Mutating an antibody against a cupin type-2 domain protein

The antibody covered a patch of short strands and neighboring loops on its target, a cupin type-2 domain-containing protein from leotiomyceta. This surface mixed prolines and other nonpolar side chains with exposed backbone and charged groups. A computational assessment of modelled structures, rather than any experiment, lay behind every contact and binding effect described here.

Target sequence: MTSITEEQRYEPPMTQRRKLTLSSNRPRESVKLLYDHEITNAPGMSIVGLEVHYGPNGWTPPHTHSGATVVATVTRGRLLSGMNGNPPKVYGIGESFREFPGCHHTVSDNASDTEDCTFVAVIIIETEVLKKGYQILTVLDAGWE

Starting antibody variable domains: VH: QVQLVQSGAEVKKPGSSVKVSCKASGYTFTSNSIHWVRQAPGQGLEWIGYIDPYDGDTEYNQKFKDKATITADESTNTAYMELSSLRSEDTAVYYCARLNRSFDYWGQGTLVTVSS VL: DIQMTQSPSTLSASVGDRVTITCSASSSVYYVHWYQQKPGKAPKLLIYTTSNLQSGVPARFSGSGSGTEFTLTISSLQPDDFATYYCHQNLGTSVTFGQGTKVEVK

Predicted structure:
Amino acid sequence: MTSITEEQRYEPPMTQRRKLTLSSNRPRESVKLLYDHEITNAPGMSIVGLEVHYGPNGWTPPHTHSGATVVATVTRGRLLSGMNGNPPKVYGIGESFREFPGCHHTVSDNASDTEDCTFVAVIIIETEVLKKGYQILTVLDAGWE
Amino acid sequence: QVQLVQSGAEVKKPGSSVKVSCKASGYTFTSNSIHWVRQAPGQGLEWIGYIDPYDGDTEYNQKFKDKATITADESTNTAYMELSSLRSEDTAVYYCARLNRSFDYWGQGTLVTVSS
Amino acid sequence: DIQMTQSPSTLSASVGDRVTITCSASSSVYYVHWYQQKPGKAPKLLIYTTSNLQSGVPARFSGSGSGTEFTLTISSLQPDDFATYYCHQNLGTSVTFGQGTKVEVK
């Protein structure tokens, strides 16, 4: 009598987790493209501006940025943000944080359940990677949609 | 499948040191910090500190700042915690855990017993 | 450092009971996470970010709260639920657990 999977085998078997589907009732981000330019004095690189807005209790699930460098500055409200599973910090208007290439943005949340929050992300990324489409600018962890 | 596997139990004399390992698999080691949490016999959970394997950054609970040293070896996907100047009060189970908003995966724990 | 205080410290209950455990923070926190621990085993995540049920956790567990007051509820206690429960928060350099609530057979 075997249950599924396969780990146990072989791929693998148990409970097994099969396909995970993660969900939350919290509102998701809305994103506005501000600009997209090739950088003339850094050939092969592009700079992209995104404005990210959260309504109350809004959030983005854990994600990566396809090897981009990101600098984010809060322009409205307060943002709770943490990288690489480090404890998150709160950023207010005018405060900024940086994501190195390969960082895992594990917490990106409106710090308020009553007020809006907005930040602007300046993203520097290889032009060839960007050609795959804007979806590569925020790649959610497996199981999120 | 994410897995954290810790080194085996240790029995130590007061004044000595111990180094506990935590080998990670099933995810990109540099994508998440590894935290250490202790539990003395019959007691609750107490956070010690973390390392971010991406850049080697560490932070410690002030209580453990002079007791624990946390390191990581990216080439083996392993985090370490060394406890120095052991005393009987350091007897506890020590856990490593991955933080991804919460502690979603834990090692099995390592019992460190300090007795003369 | 933000202290997390659980109430009660010990709770005697019977199968079928509704069980409520409270976690109070010494100052406002953003989220609380809940763990179950059985003797000799590592903690297991139940609820993350205050109210989200971890995959594989039975639906009788739920979490709520905000600010300084957070609650874990077991709607109908089952034999597998006798264990110790911990709340947890993390913010900046403060990563703290509640002292634990042992749920035991009445």

Residues are numbered sequentially along each chain, not by an antibody convention. Antibody residues are labelled heavy-chain or light-chain, and all others belong to the target. Each variant was built from and compared with the template, the best design up to that point.

The first variant carried light-chain Tyr30Phe. The tyrosine had hydrogen-bonded to target Arg78 and rested against Leu80, Val90 and Ala111. The mutation was computed to be unfavorable. Phenylalanine kept the nonpolar contacts but had no hydroxyl to offer Arg78, which probably explained the cost.

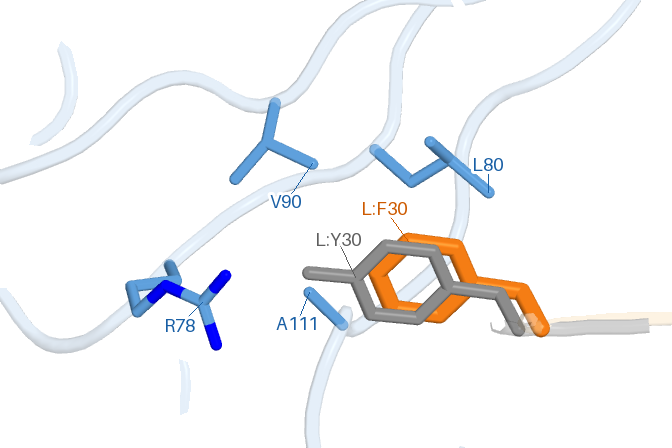
Light-chain Tyr30Phe near target Arg78, Leu80, Val90 and Ala111, with the old side chain gray, the new one orange and target residues blue. Here and below, any dashes link polar atoms that lie close in one sampled model; the text goes by what most predictions agree on, which may be fewer bonds.

Heavy-chain Ser33Arg replaced a small residue that hydrogen-bonded to the backbone of target Asn84 and Gly85. This variant came out far behind in the prediction. It could not be placed reliably on the target, perhaps because such a close backbone approach left no room for arginine.

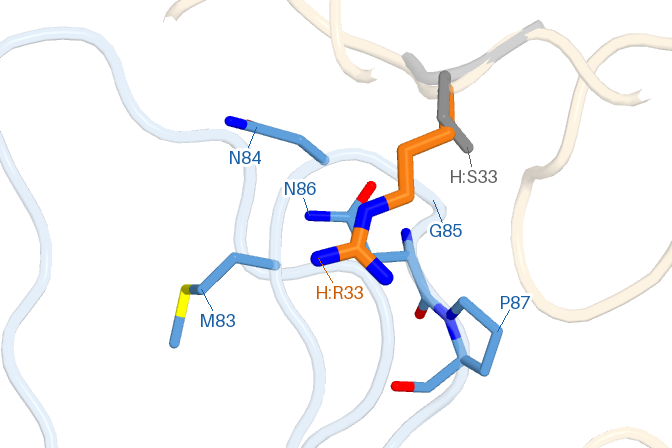
Heavy-chain Ser33Arg, overlaid on the template's pose, beside the target loop from Met83 to Pro87.

Next came heavy-chain Tyr54Phe + light-chain Tyr31Phe. The first tyrosine lay against target Phe100, Pro101 and Gly102 and hydrogen-bonded to the Pro101 backbone. The second bonded to Arg26 and Asp109 and also touched Leu80. Together the mutations were expected to hurt greatly. No dependable pose emerged, and although the missing hydroxyls were plausible causes, neither could be blamed individually.

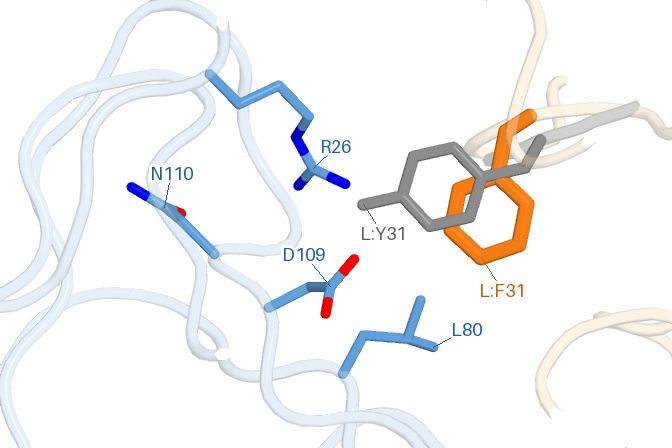
Light-chain Tyr31Phe, overlaid on the template's pose, with target Arg26, Leu80 and Asp109.

Heavy-chain Asn100Leu + light-chain Tyr30Ile + light-chain Asn90Ser altered the tyrosine that bonded to Arg78 and two asparagines at the fringe of contact. The heavy-chain asparagine grazed target Pro62, His104, Thr106 and Asp141, and the light-chain one grazed Pro87 and Pro88. The combination came out ahead in the prediction and became the template. Heavy-chain Leu100 now packed against Pro62 and Thr106, and light-chain Ser90 against Pro87. Light-chain Ile30 kept Leu80 and Val90 but gave up Arg78 and Ala111. Better packing may have outweighed the lost hydrogen bond, though the credit could not be divided.

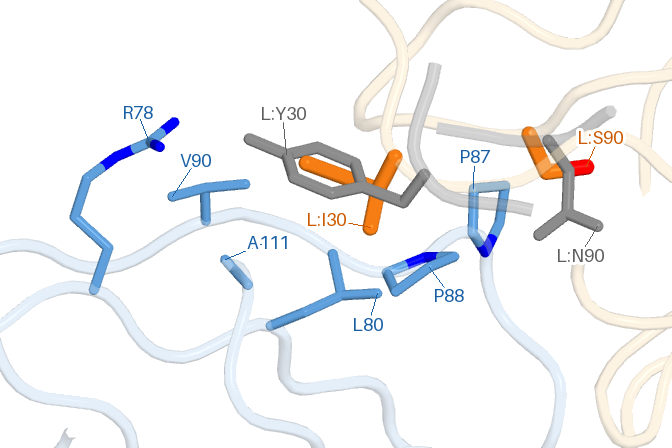
Light-chain Tyr30Ile + Asn90Ser among target Arg78, Leu80, Pro87 and Val90.

Heavy-chain Leu100Lys + light-chain Val95Ala changed the leucine on Pro62 and Thr106 and a valine on Pro87. The pair was computed to be strongly unfavorable, and the binding arrangement became uncertain. Putting a charge against a proline ring could have been costly, as could shortening the valine.

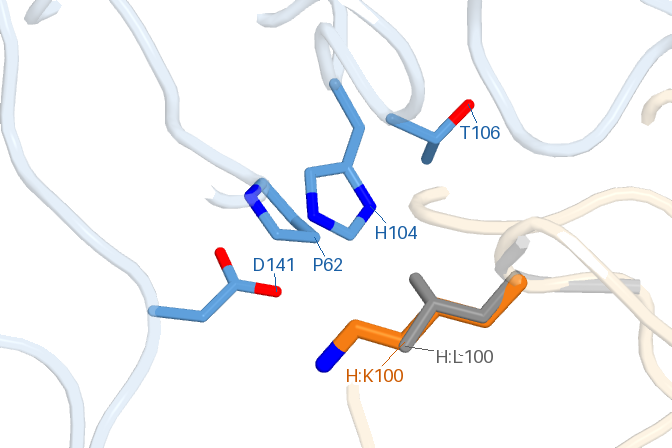
Heavy-chain Leu100Lys, overlaid on the template's pose, near target Pro62 and Thr106.

Heavy-chain Tyr50Phe removed the hydroxyl from a ring lying against target Asn86 and Pro87. Predicted binding was essentially unchanged, and the template kept its tyrosine. Phenylalanine made the same contacts, suggesting that the ring did the work here.

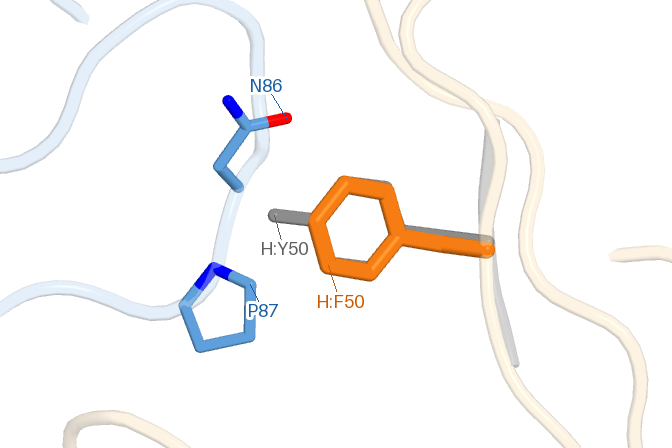
Heavy-chain Tyr50Phe beside target Asn86 and Pro87.

The next variant combined heavy-chain His35Thr + light-chain Tyr31Asn + light-chain Gly92Met. The histidine had bonded to the Gly85 backbone and touched Pro87, the tyrosine had bonded to Arg26 and Asp109, and the glycine had made a backbone hydrogen bond with Pro88. These mutations were expected to hurt. Methionine preserved the backbone bond and reached Lys89, but threonine lost steady contact and asparagine only brushed the tyrosine's partners. Both were probably too short to maintain the original bonds.

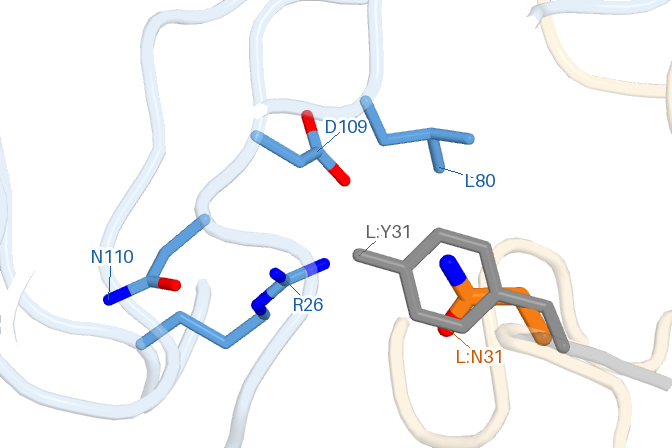
Light-chain Tyr31Asn facing target Arg26, Leu80 and Asp109.

In heavy-chain Tyr54His + light-chain Asn52Glu, the tyrosine had been touching Phe100 and Pro101 and bonding to the latter's backbone, while the asparagine hardly reached Ser24 and Arg26. The prediction put this variant ahead, making it the new template. Histidine retained only the Phe100 contact, whereas glutamate gained a hydrogen bond to Ser24. That bond, and a negative charge in the vicinity of Arg26, offered a possible explanation, but neither mutation was tried alone.

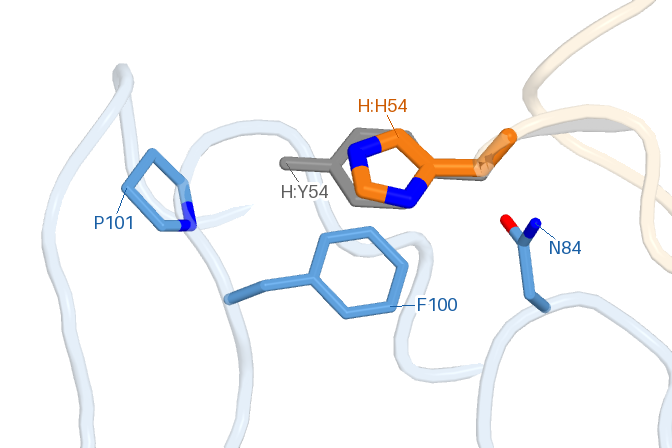
Heavy-chain Tyr54His near target Asn84, Phe100 and Pro101.

Heavy-chain Ser33Trp + heavy-chain His54Asn + light-chain Ile30Tyr changed the residues contacting the Asn84 backbone, Phe100, and Leu80 and Val90, respectively. The variant fell far behind in the prediction. The antibody adopted a different pose, with tryptophan against Met83, Phe100 and nearby residues, asparagine against Arg98, and tyrosine bonded to Arg26 and Asp109. As with arginine earlier, bulk at heavy-chain position 33 may have been incompatible with the original fit.

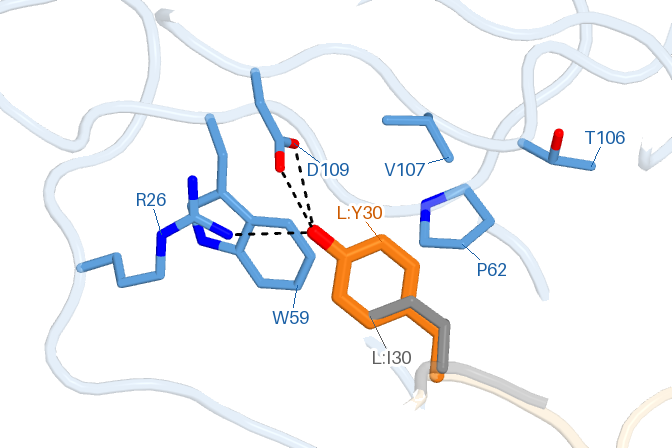
Light-chain Ile30Tyr with target Arg26, Trp59 and Asp109, the template overlaid on the variant's pose.

Heavy-chain Leu100Ala + light-chain Tyr31Leu + light-chain Ser90Thr replaced the leucine on Pro62 and Thr106, the tyrosine bonded to Arg26 and Asp109, and a serine that now only skimmed Pro87 and Pro88. The computed effect was very unfavorable. Alanine made only faint contacts, the new leucine kept just Leu80, and threonine remained peripheral. Lost packing and lost hydrogen bonds probably both contributed.

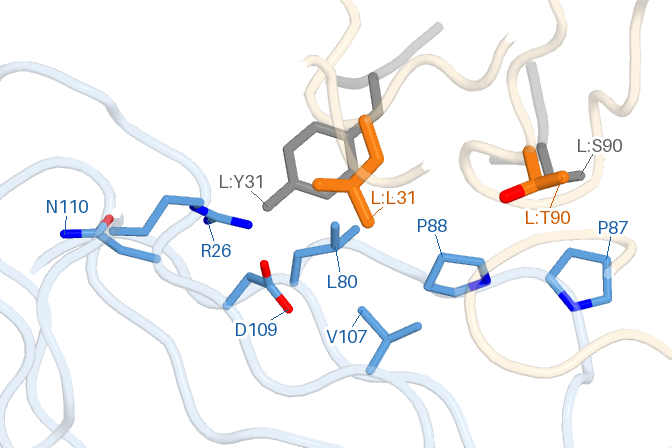
Light-chain Tyr31Leu + Ser90Thr with target Arg26, Leu80, Pro87, Pro88 and Asp109.

Heavy-chain Thr30Ser + light-chain Leu91Phe involved a threonine whose backbone bonded to Asn84 and a leucine in marginal contact with Leu80, Pro88 and Val90. This pair came out behind in the prediction. Serine kept the bond and phenylalanine packed against Leu80, Lys89 and Val90, so the contacts did not explain the decline.

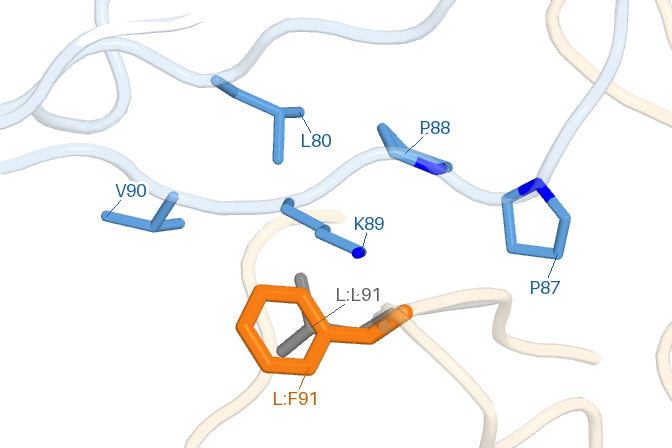
Light-chain Leu91Phe near target Leu80, Lys89 and Val90.

Light-chain Thr49Ile changed a residue that scarcely met target Arg26. It was expected to hurt binding. Isoleucine nevertheless packed against Arg26 and bonded to it through its own backbone, leaving the cause unclear.

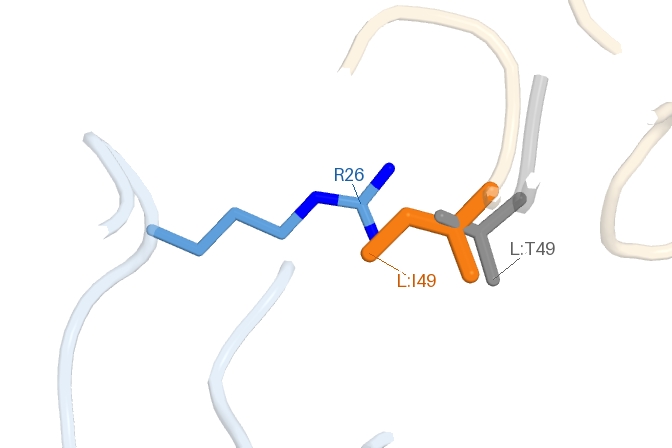
Light-chain Thr49Ile beside target Arg26.

Heavy-chain Leu99Gly removed a side chain that lay against target Gly85 and Pro87. The mutation was computed to be favorable and joined the template. Glycine itself made little contact, but heavy-chain Asp52 gained packing against Asn86, and heavy-chain His54 reached Gly102 and bonded to the Pro101 backbone. Heavy-chain Asn32 lost its bond to His104. Extra room or flexibility may have let the neighboring loops settle better overall.

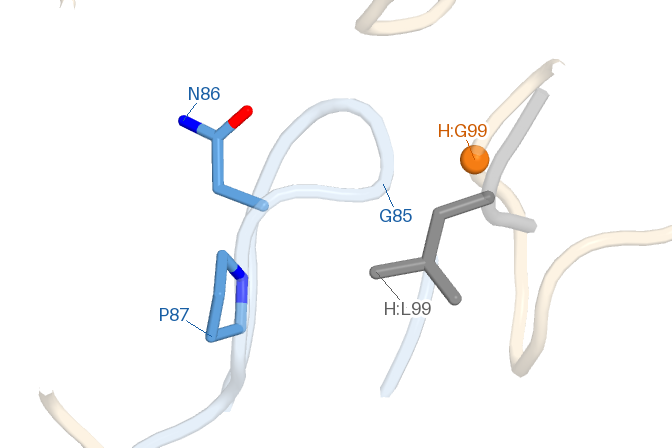
Heavy-chain Leu99Gly beside target Gly85, Asn86 and Pro87.

Heavy-chain His35Leu + heavy-chain Arg101Lys + light-chain Gly92Ala revisited the histidine on Gly85 and Pro87 and the glycine bonded to Pro88. The arginine had touched Trp59 and Pro62, bonded to the Thr106 backbone and formed a salt bridge with Asp109, despite lying near the like-charged Arg26. The trio was computed to be unfavorable. Alanine kept the backbone bond, but leucine had no steady contact, and lysine retained only Trp59 and the salt bridge. The lost bonds to Gly85 and Thr106 were likely contributors.

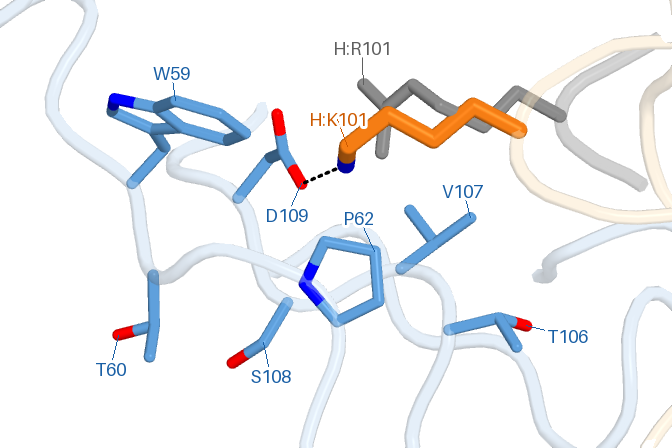
Heavy-chain Arg101Lys among target Trp59, Pro62, Thr106 and Asp109.

The best design therefore carried heavy-chain Tyr54His + Leu99Gly + Asn100Leu and light-chain Tyr30Ile + Asn52Glu + Asn90Ser. It came out far ahead of the starting antibody in the prediction, with a confidently modelled interface.

Final sequences: VH: QVQLVQSGAEVKKPGSSVKVSCKASGYTFTSNSIHWVRQAPGQGLEWIGYIDPHDGDTEYNQKFKDKATITADESTNTAYMELSSLRSEDTAVYYCARGLRSFDYWGQGTLVTVSS VL: DIQMTQSPSTLSASVGDRVTITCSASSSVIYVHWYQQKPGKAPKLLIYTTSELQSGVPARFSGSGSGTEFTLTISSLQPDDFATYYCHQSLGTSVTFGQGTKVEVK

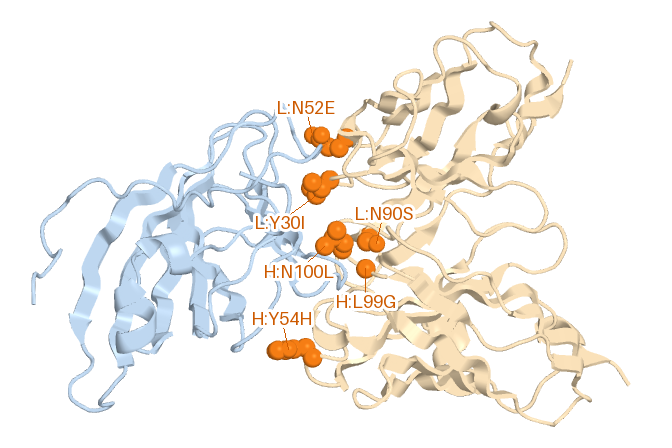
The final complex, with the target pale blue, the antibody pale orange and the mutated side chains as orange spheres.

The predictions favored a close fit around the target loop from Asn84 to Pro88. Heavy-chain Ser33, His35 and Asp52 and the backbone of light-chain Gly92 supplied hydrogen bonds there, with an aromatic ring at heavy-chain position 50, light-chain Ser90 and Val95 against Pro87, and glycine at heavy-chain position 99. Target Asp109 was best served by heavy-chain Arg101 and light-chain Tyr31, the latter also bonding to Arg26. Nonpolar side chains suited Pro62 and Thr106 (heavy-chain Leu100) and Leu80 and Val90 (light-chain Ile30), while heavy-chain His54 and light-chain Glu52 added bonds to Pro101 and Ser24.

The predictions argued against bulk at heavy-chain position 33. They also disfavored every variant that replaced light-chain Tyr31 or heavy-chain His35, Leu100 or Arg101, although that evidence came only from combined mutations. Extra contact alone, as at light-chain positions 49 and 91, did not ensure better predicted binding.